User: The target is a DUF4258 domain-containing protein from Pseudomonas aeruginosa.

Target sequence: MATLPVSIDKLTELVNAKAVKNADDILITKHCELRMDERGINRREVWTCLRRGCVCSEPTFDTDKGSWTFKFQEPAPRNIICVVVAVQFDESGEALFVLTAYEV

Starting nanobody binder, numbered sequentially along the chain: EVQLQESGGGLVQAGGSLRLSCAASGRTSSNYAMGWFRQAPGKEREFVAEIELKYSFTYYADSVKGRFTISRDNAKNTVYLQMNSLKPEDTAVYYCAAWNVLTSSLDYWGQGTQVTVSS

Computed backbone of the complex, before any changes:
């Protein structure tokens, strides 16, 4: 059983920091882009959620992908969307993937 | 520019398997993904699977999870779609596509390969 290598609070800080300082390291899947187009959610809304939000679900490990998946939302009353993200940890750092976004 | 060439389509009985290939040539960037879409007659083109090529991160449509596997050959700049447990509803033209994962850019598309699954 894989163990999340950082605390939930640290995971939140990691996502926030990447959204502010390392936006070029945030990868969006084609699936996510298609869902955003269908739902009328733009990139600015997603990145704002990543910058200001927090982890709002128990991270689960996907053994096939080698990544941790969790939900990310801003606190009420700005919790208009939920962003689903995956993080892969390796020796050189972390890769952050945006998998989908939806209205809450 | 990226040029994409699909191969491996054909006719197969339900329950069977096929492996599609997509070879990429031309100018490539270090930050791109490749994937597969399909279009059945009278339906909109739909996403099937993708693989991001730096981290090998994969994502699948729910309709194919557990049956299809996307993979890559680093040496040949080629992506594969292994399709197992095929069903008649998988019948479609399958298109390879490529795109940059960091910037808005043009998507590149192959010409498509027909997959037909008979009952």
């Amino acid at each position: 059983m894989a163990t999340l290598p950082v605390s939930i609070d640290k995971l939140t800080e990691l996502v926030n920091a990447k959204a502010v300082k390392n936006a070029d390291d945030i990868l969006i899947t084609k699936h996510c882009e298609l869902r955003m187009d269908e739902r009328g959610i733009n990139r600015r809304e997603v990145w704002t959620c990543l910058r200001r939000g927090c982890v709002c679900s128990e991270p689960t490990f996907d053994t096939d992908k080698g990544s941790w998946t969790f939900k990310f939302q801003e606190p009420a009353p700005r919790n208009i969307i939920c962003v689903v993200v995956a993080v892969q940890f390796d020796e050189s750092g972390e890769a952050l993937f945006v998998l989908t976004a939806y209205e809450v | 520019e990226v040029q994409l060439q699909e191969s491996g389509g054909g006719l197969v009985q339900a329950g069977g398997s096929l492996r599609l290939s997509c070879a990429a040539s031309g100018r490539t960037s270090s930050n791109y993904a490749m994937g597969w879409f399909r279009q059945a007659p009278g339906k909109e083109r739909e996403f099937v699977a993708e693989i991001e090529l730096k981290y090998s991160f994969t994502y699948y449509a729910d309709s194919v999870k557990g049956r299809f596997t996307i993979s890559r050959d680093n040496a040949k700049n080629t992506v594969y779609l292994q399709m197992n447990s095929l069903k008649p509803e998988d019948t479609a033209v399958y298109y390879c596509a490529a795109w940059n994962v960091l910037t808005s850019s043009l998507d590149y598309w192959g010409q498509g390969t027909q997959v037909t699954v008979s009952s």

All structures and outcomes here are computed predictions, with no binding measurements behind them.

The first trial is F57V, in the binder's CDR2. F57 rests against the target's T29, K65, A86, F97 and L99. What does this do to complex formation?

Model: Complex formation is predicted to be strongly disfavoured, and no reliable binding pose emerges. Valine is hydrophobic but short, so it probably cannot span the largely nonpolar strand surface that the ring covers. The starting design remains the running best.

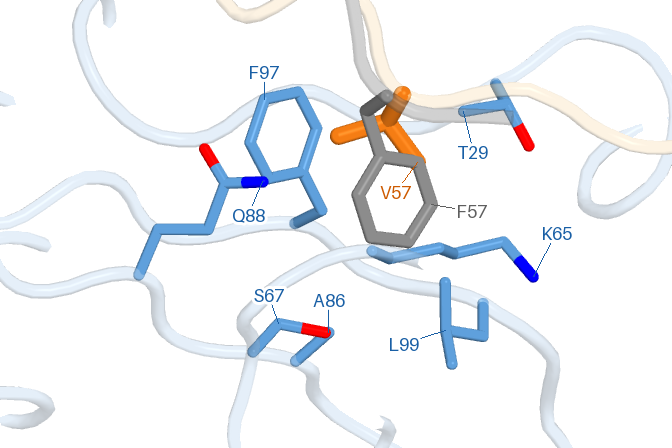
F57V is shown near target T29, A86, F97 and L99, with the old side chain gray, the new one orange and target residues blue. The close-ups each come from a single predicted structure, whose polar contacts are dashed; only those that persist from model to model count as bonds in the text.

User: Trial 2 pairs Y55F in CDR2 with D107W in CDR3. Y55 touches target L27, A95 and F97, while D107 forms a salt bridge with target K30. Does this improve or worsen binding?

Model: It worsens predicted binding greatly, leaving the binder's placement uncertain. Y55F removes only a hydroxyl, whereas D107W replaces a charge partner for K30 with a bulky neutral ring. The latter is chemically more drastic, but either could be responsible.

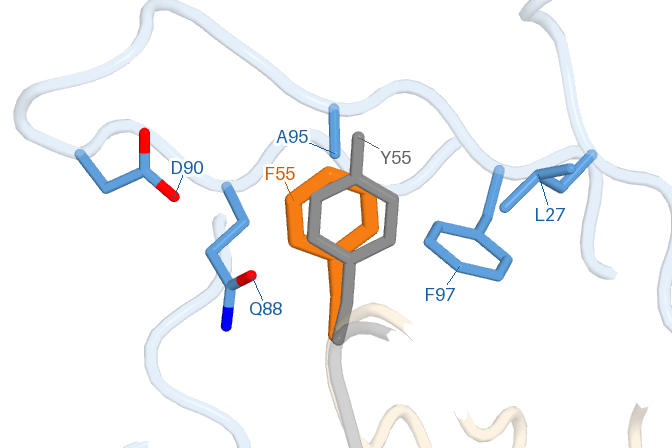
Y55F is shown with target L27, A95 and F97.

User: Trial 3 combines Y55Q with W99I. Y55 lies on the target's L27, A95 and F97, and W99, in CDR3, lies against its K30. Better, worse or a tie?

Model: Far worse in the prediction, with no dependable complex. Glutamine puts a polar amide beside hydrophobic residues, and isoleucine offers less surface than tryptophan to lysine's long side chain. Both edits remove a ring, and their effects cannot be separated.

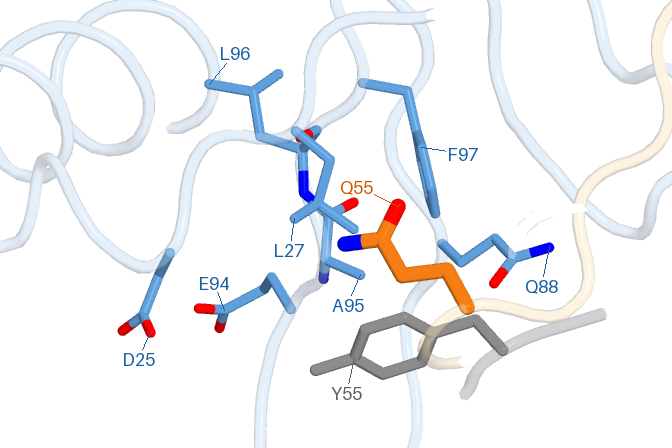
Y55Q is overlaid on the earlier pose beside target L27, A95 and F97.

User: Trial 4 takes Y55Q with the CDR3 edit L102W. Both original residues touch target L27, and Y55 also reaches A95 and F97. Is the binder less effective?

Model: Yes, it is predicted to be much less effective, with no trustworthy pose. Tryptophan may crowd the space by L27, though losing the Y55 ring could be enough. Y55Q has not been tried alone.

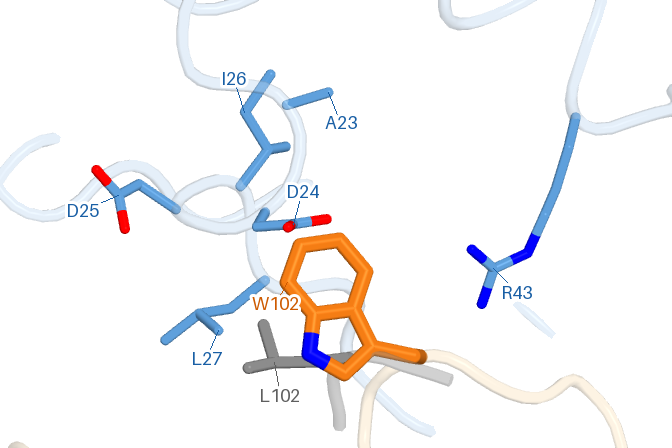
L102W is overlaid on the earlier pose near target A23, D24 and L27.

User: Trial 5 is F57T with W99Q. F57 covers the patch around the target's A86, F97 and L99, and W99 meets its K30. How does complex formation fare?

Model: It is predicted to be heavily disfavoured, and the binder has no clear placement. Smaller polar groups replace aromatic rings, probably burying less nonpolar surface. Given the F57V result, shortening position 57 might suffice, so this says little about W99Q.

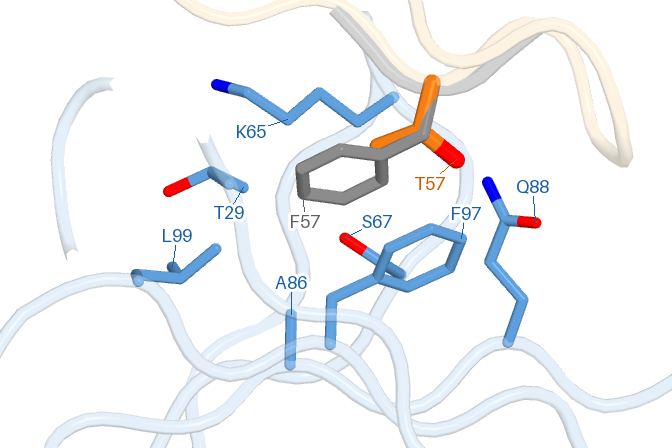
F57T is overlaid on the earlier pose among target T29, A86, F97 and L99.

User: Trial 6 is F57N alone, again replacing the ring that contacts target T29, K65, A86, F97 and L99. Does binding improve or worsen?

Model: Predicted binding worsens sharply, without a credible pose. Nonpolar valine and polar asparagine both fall short as single edits, suggesting that this site needs the size and flat face of a ring.

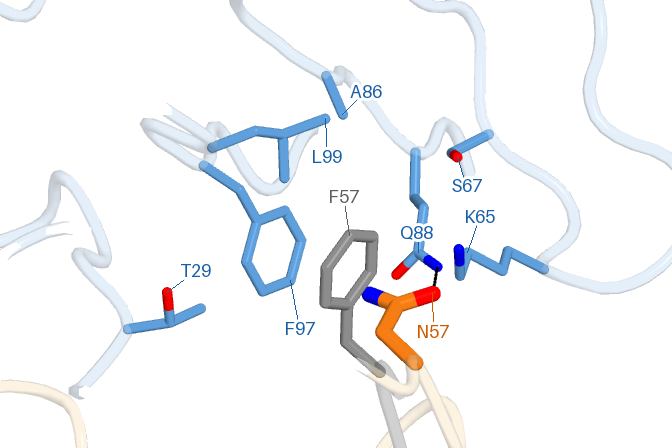
F57N is shown with target T29, K65, A86, F97 and L99.

User: Trial 7 is E52Y in CDR2, where the glutamate sits against target L27 and F97. Would you call it better, worse or a tie?

Model: A predicted tie, so the starting design stays. Y52 keeps those contacts and adds target T29. Elsewhere, binder S56 gains a backbone hydrogen bond to target Q88, but binder L102 leaves L27, and the binder's K65 approaches the target's like-charged K65. These gains and costs may cancel.

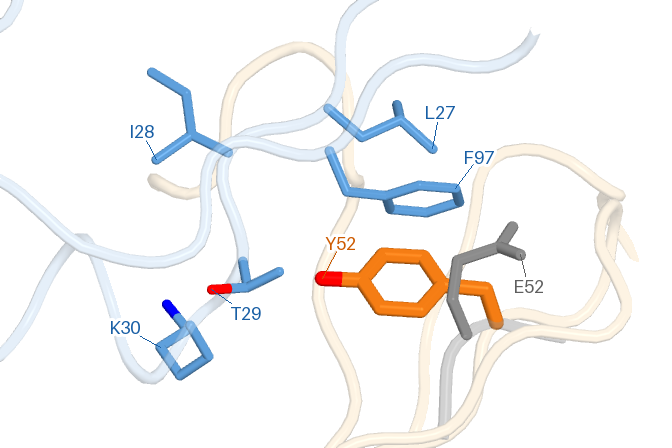
E52Y is shown beside target L27, T29 and F97.

User: Trial 8 is E52F, replacing the same glutamate beside target L27 and F97. Does this make the binder less effective?

Model: No, it is predicted to be more effective, and E52F enters the running best. F52 contacts target L27, T29 and F97, although binder Y59 loses its hydrogen bond to target H31 and L102 moves off L27. A nonpolar ring probably suits this patch better than a carboxylate. Tyrosine reaches the same residues, so its hydroxyl may carry a cost that offsets the ring's benefit.

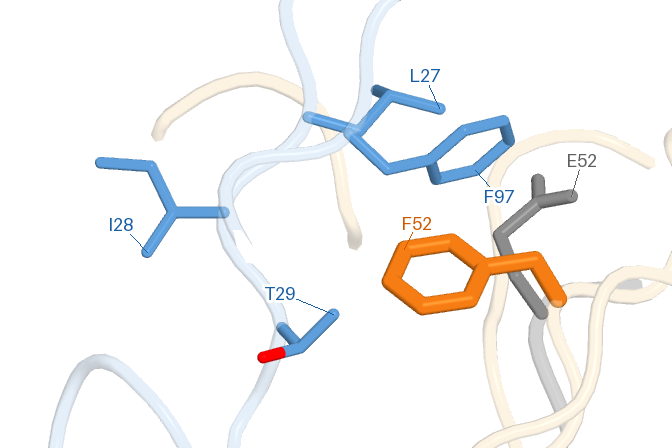
E52F is shown beside target L27, T29 and F97.

User: Trial 9 adds Y59W to the running best. Y59, in CDR2, now leans on target H31 and L99. What is the effect on complex formation?

Model: It is predicted to be disfavoured, so Y59 stays. W59 keeps both contacts, hydrogen-bonds to H31 and reaches target K65. Those additions do not explain the decline, though the larger ring may fit awkwardly.

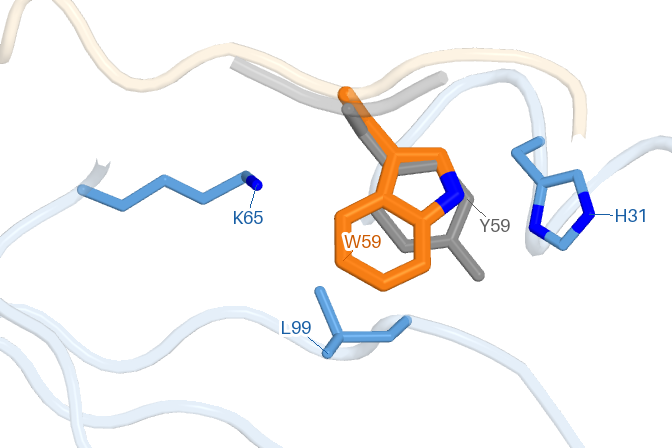
Y59W is shown with target H31, K65 and L99.

User: Trial 10 joins F57L and Y59F. In the running best, F57 touches target K65, A86, Q88, F97 and L99, and Y59 touches H31 and L99. Is binding improved or worsened?

Model: It is predicted to be much worsened, with no well-defined complex. Both edits look conservative, but leucine lacks a flat aromatic face. That fits the other results at position 57, although a contribution from Y59F cannot be excluded.

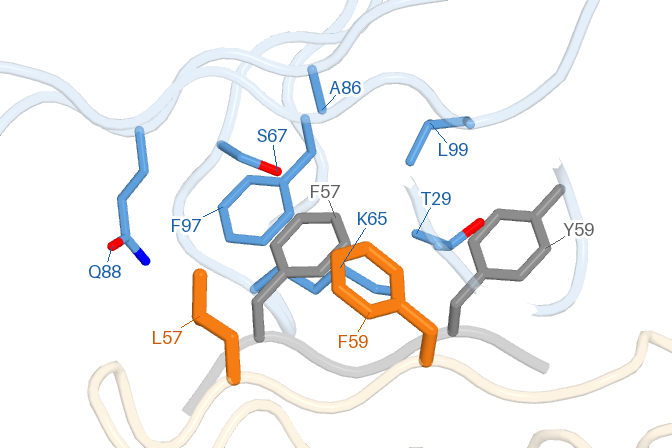
F57L and Y59F are shown in a close-up with target K65, A86, F97 and L99.

User: Trial 11 is Y59R with W99Q. Y59 contacts the target's H31 and L99, and W99 its K30. Better, worse or a tie?

Model: Far worse by prediction, and the pose is unresolved. Arginine could bring positive charge near target K65, while glutamine removes the ring beside K30. Either might account for the loss.

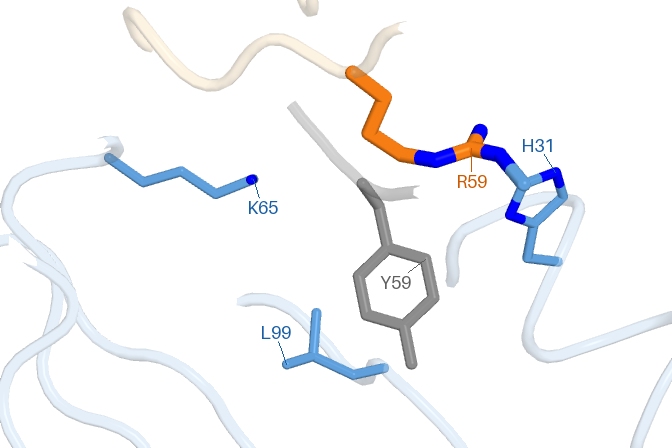
Y59R is shown near target H31, K65 and L99.

User: Trial 12 combines F52G and Y59F. F52 sits on target L27, T29 and F97, and Y59 on H31 and L99. Does the binder become less effective?

Model: Yes, much less in the prediction, which finds no convincing pose. Glycine removes the side chain altogether and may loosen CDR2. That seems a likelier cause than losing the Y59 hydroxyl, but neither edit is isolated.

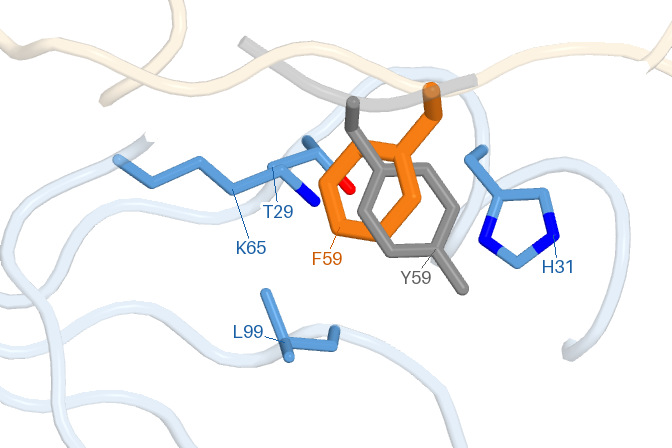
Y59F is shown with target T29, H31, K65 and L99.

User: Trial 13 makes V101I and L102H in CDR3. V101 touches target L27, while L102 only grazes A23 and D24. What happens to complex formation?

Model: It is predicted to be favoured, and both edits join E52F in the running best. I101 stays on L27, and H102 settles against D24. Isoleucine may cover the leucine more fully, and polar histidine is a plausible neighbour for an aspartate. The gain belongs to the pair.

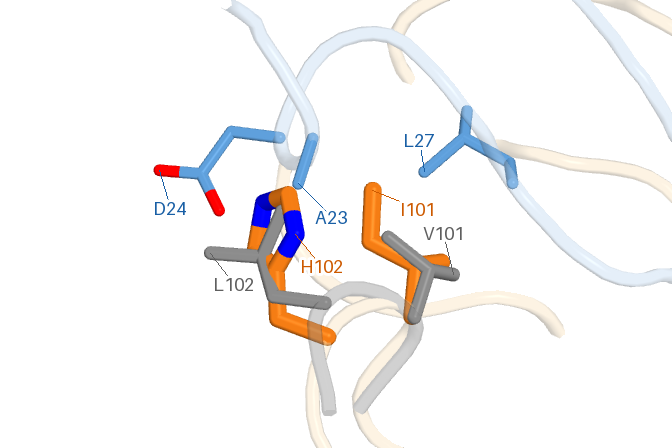
V101I and L102H are shown with target A23, D24 and L27.

User: Trial 14 pairs Y59V with S104N in CDR3. Y59 contacts target H31 and L99, and S104 hydrogen-bonds to target R43. Does this help or harm binding?

Model: It improves predicted binding, so both edits are carried forward. V59 touches target T29 and H31. N104 gives up R43, but hydrogen-bonds to the target's I28 backbone, makes a backbone hydrogen bond with K30, and rests against K30 and E33. Binder framework residue F47 also gains contact with target K30 and L34. The amide may anchor CDR3 while the smaller valine lets the binder settle closer, though their shares are unknown.

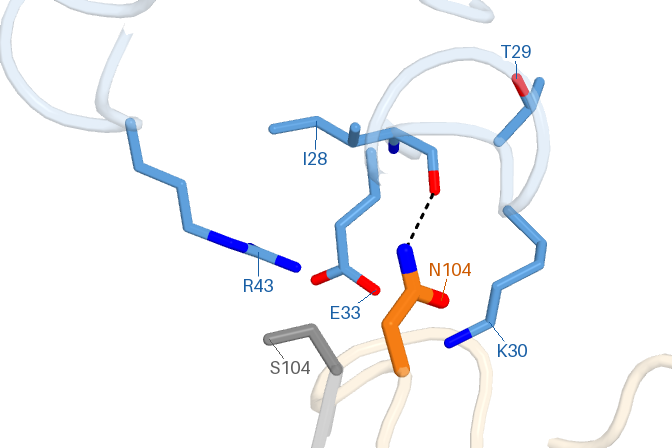
S104N is shown among target I28, K30, E33 and R43.

User: Trial 15 is E50P with S105V. E50, in CDR2, touches target T29 and K30 and hydrogen-bonds to the backbone of K30 and H31. S105, in CDR3, just brushes K30. Better, worse or a tie?

Model: The prediction is far worse, with no reliable arrangement of the two proteins. Proline cannot reproduce the carboxylate's hydrogen bonds and may distort the binder's backbone. That is the likelier explanation, although S105V could contribute.

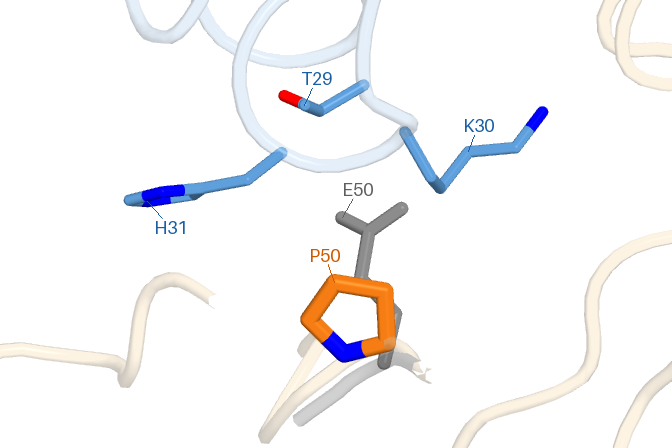
E50P is overlaid on the earlier pose beside target T29, K30 and H31.

User: Trial 16 is W99R with N104S. W99 lies against target K30, and N104 hydrogen-bonds with I28 and K30 and touches E33. Is the binder less effective?

Model: Yes, it is predicted to be less effective, and neither edit is kept. R99 touches K30 and hydrogen-bonds to the I28 backbone, but puts its positive charge near K30's. S104 makes no lasting contact. Binder Y55 gains a backbone hydrogen bond to target Q88, while E50 loses its T29 contact and its bond to H31. Repulsion and the lost asparagine contacts may both matter.

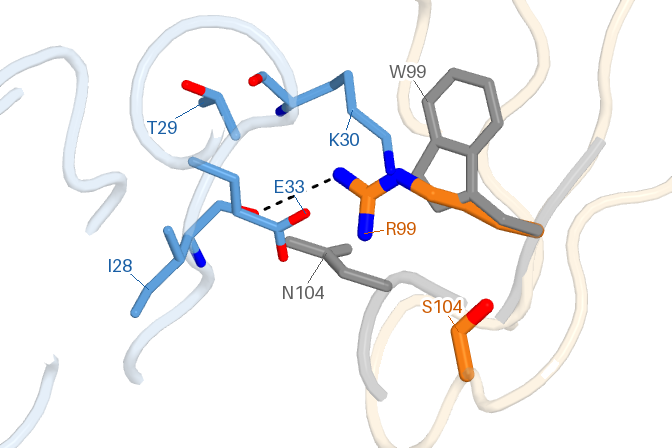
W99R and N104S are shown near target I28, K30 and E33, with the earlier binder overlaid on the new pose.

User: Which design is best overall, and what does this target want from a binder?

Model: The design from trial 14, carrying E52F, Y59V, V101I, L102H and S104N, is predicted to be far better than the start, with a confidently modelled interface.

Final sequence: EVQLQESGGGLVQAGGSLRLSCAASGRTSSNYAMGWFRQAPGKEREFVAEIFLKYSFTVYADSVKGRFTISRDNAKNTVYLQMNSLKPEDTAVYYCAAWNIHTNSLDYWGQGTQVTVSS

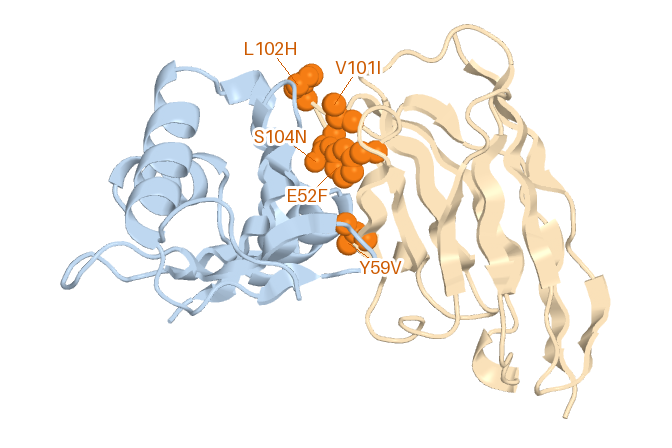
The final complex is shown with the target pale blue, the binder pale orange and the side chains that differ from the start as orange spheres.

The predictions favour aromatic CDR2 residues over the target's hydrophobic strands: F52 and Y55 by L27 and F97, and F57 by A86, F97 and L99. The clearest evidence is for phenylalanine at 52 and 57, since Y55 changes only in paired edits.

Around target K30, they favour keeping binder F37, F47, W99 and L106 against the lysine, with E50 and N104 supplying hydrogen bonds along the target's I28 to H31 backbone. Compact V59 near H31, nonpolar I101 on L27 and polar H102 beside D24 complete the interface, each supported as half of a pair.

They disfavour smaller non-aromatic residues at 57 and tryptophan at 59. On the less certain evidence of paired edits, they also argue against removing the rings at 52, 55 or 99, placing proline at 50, and bringing positive charge close to target K30.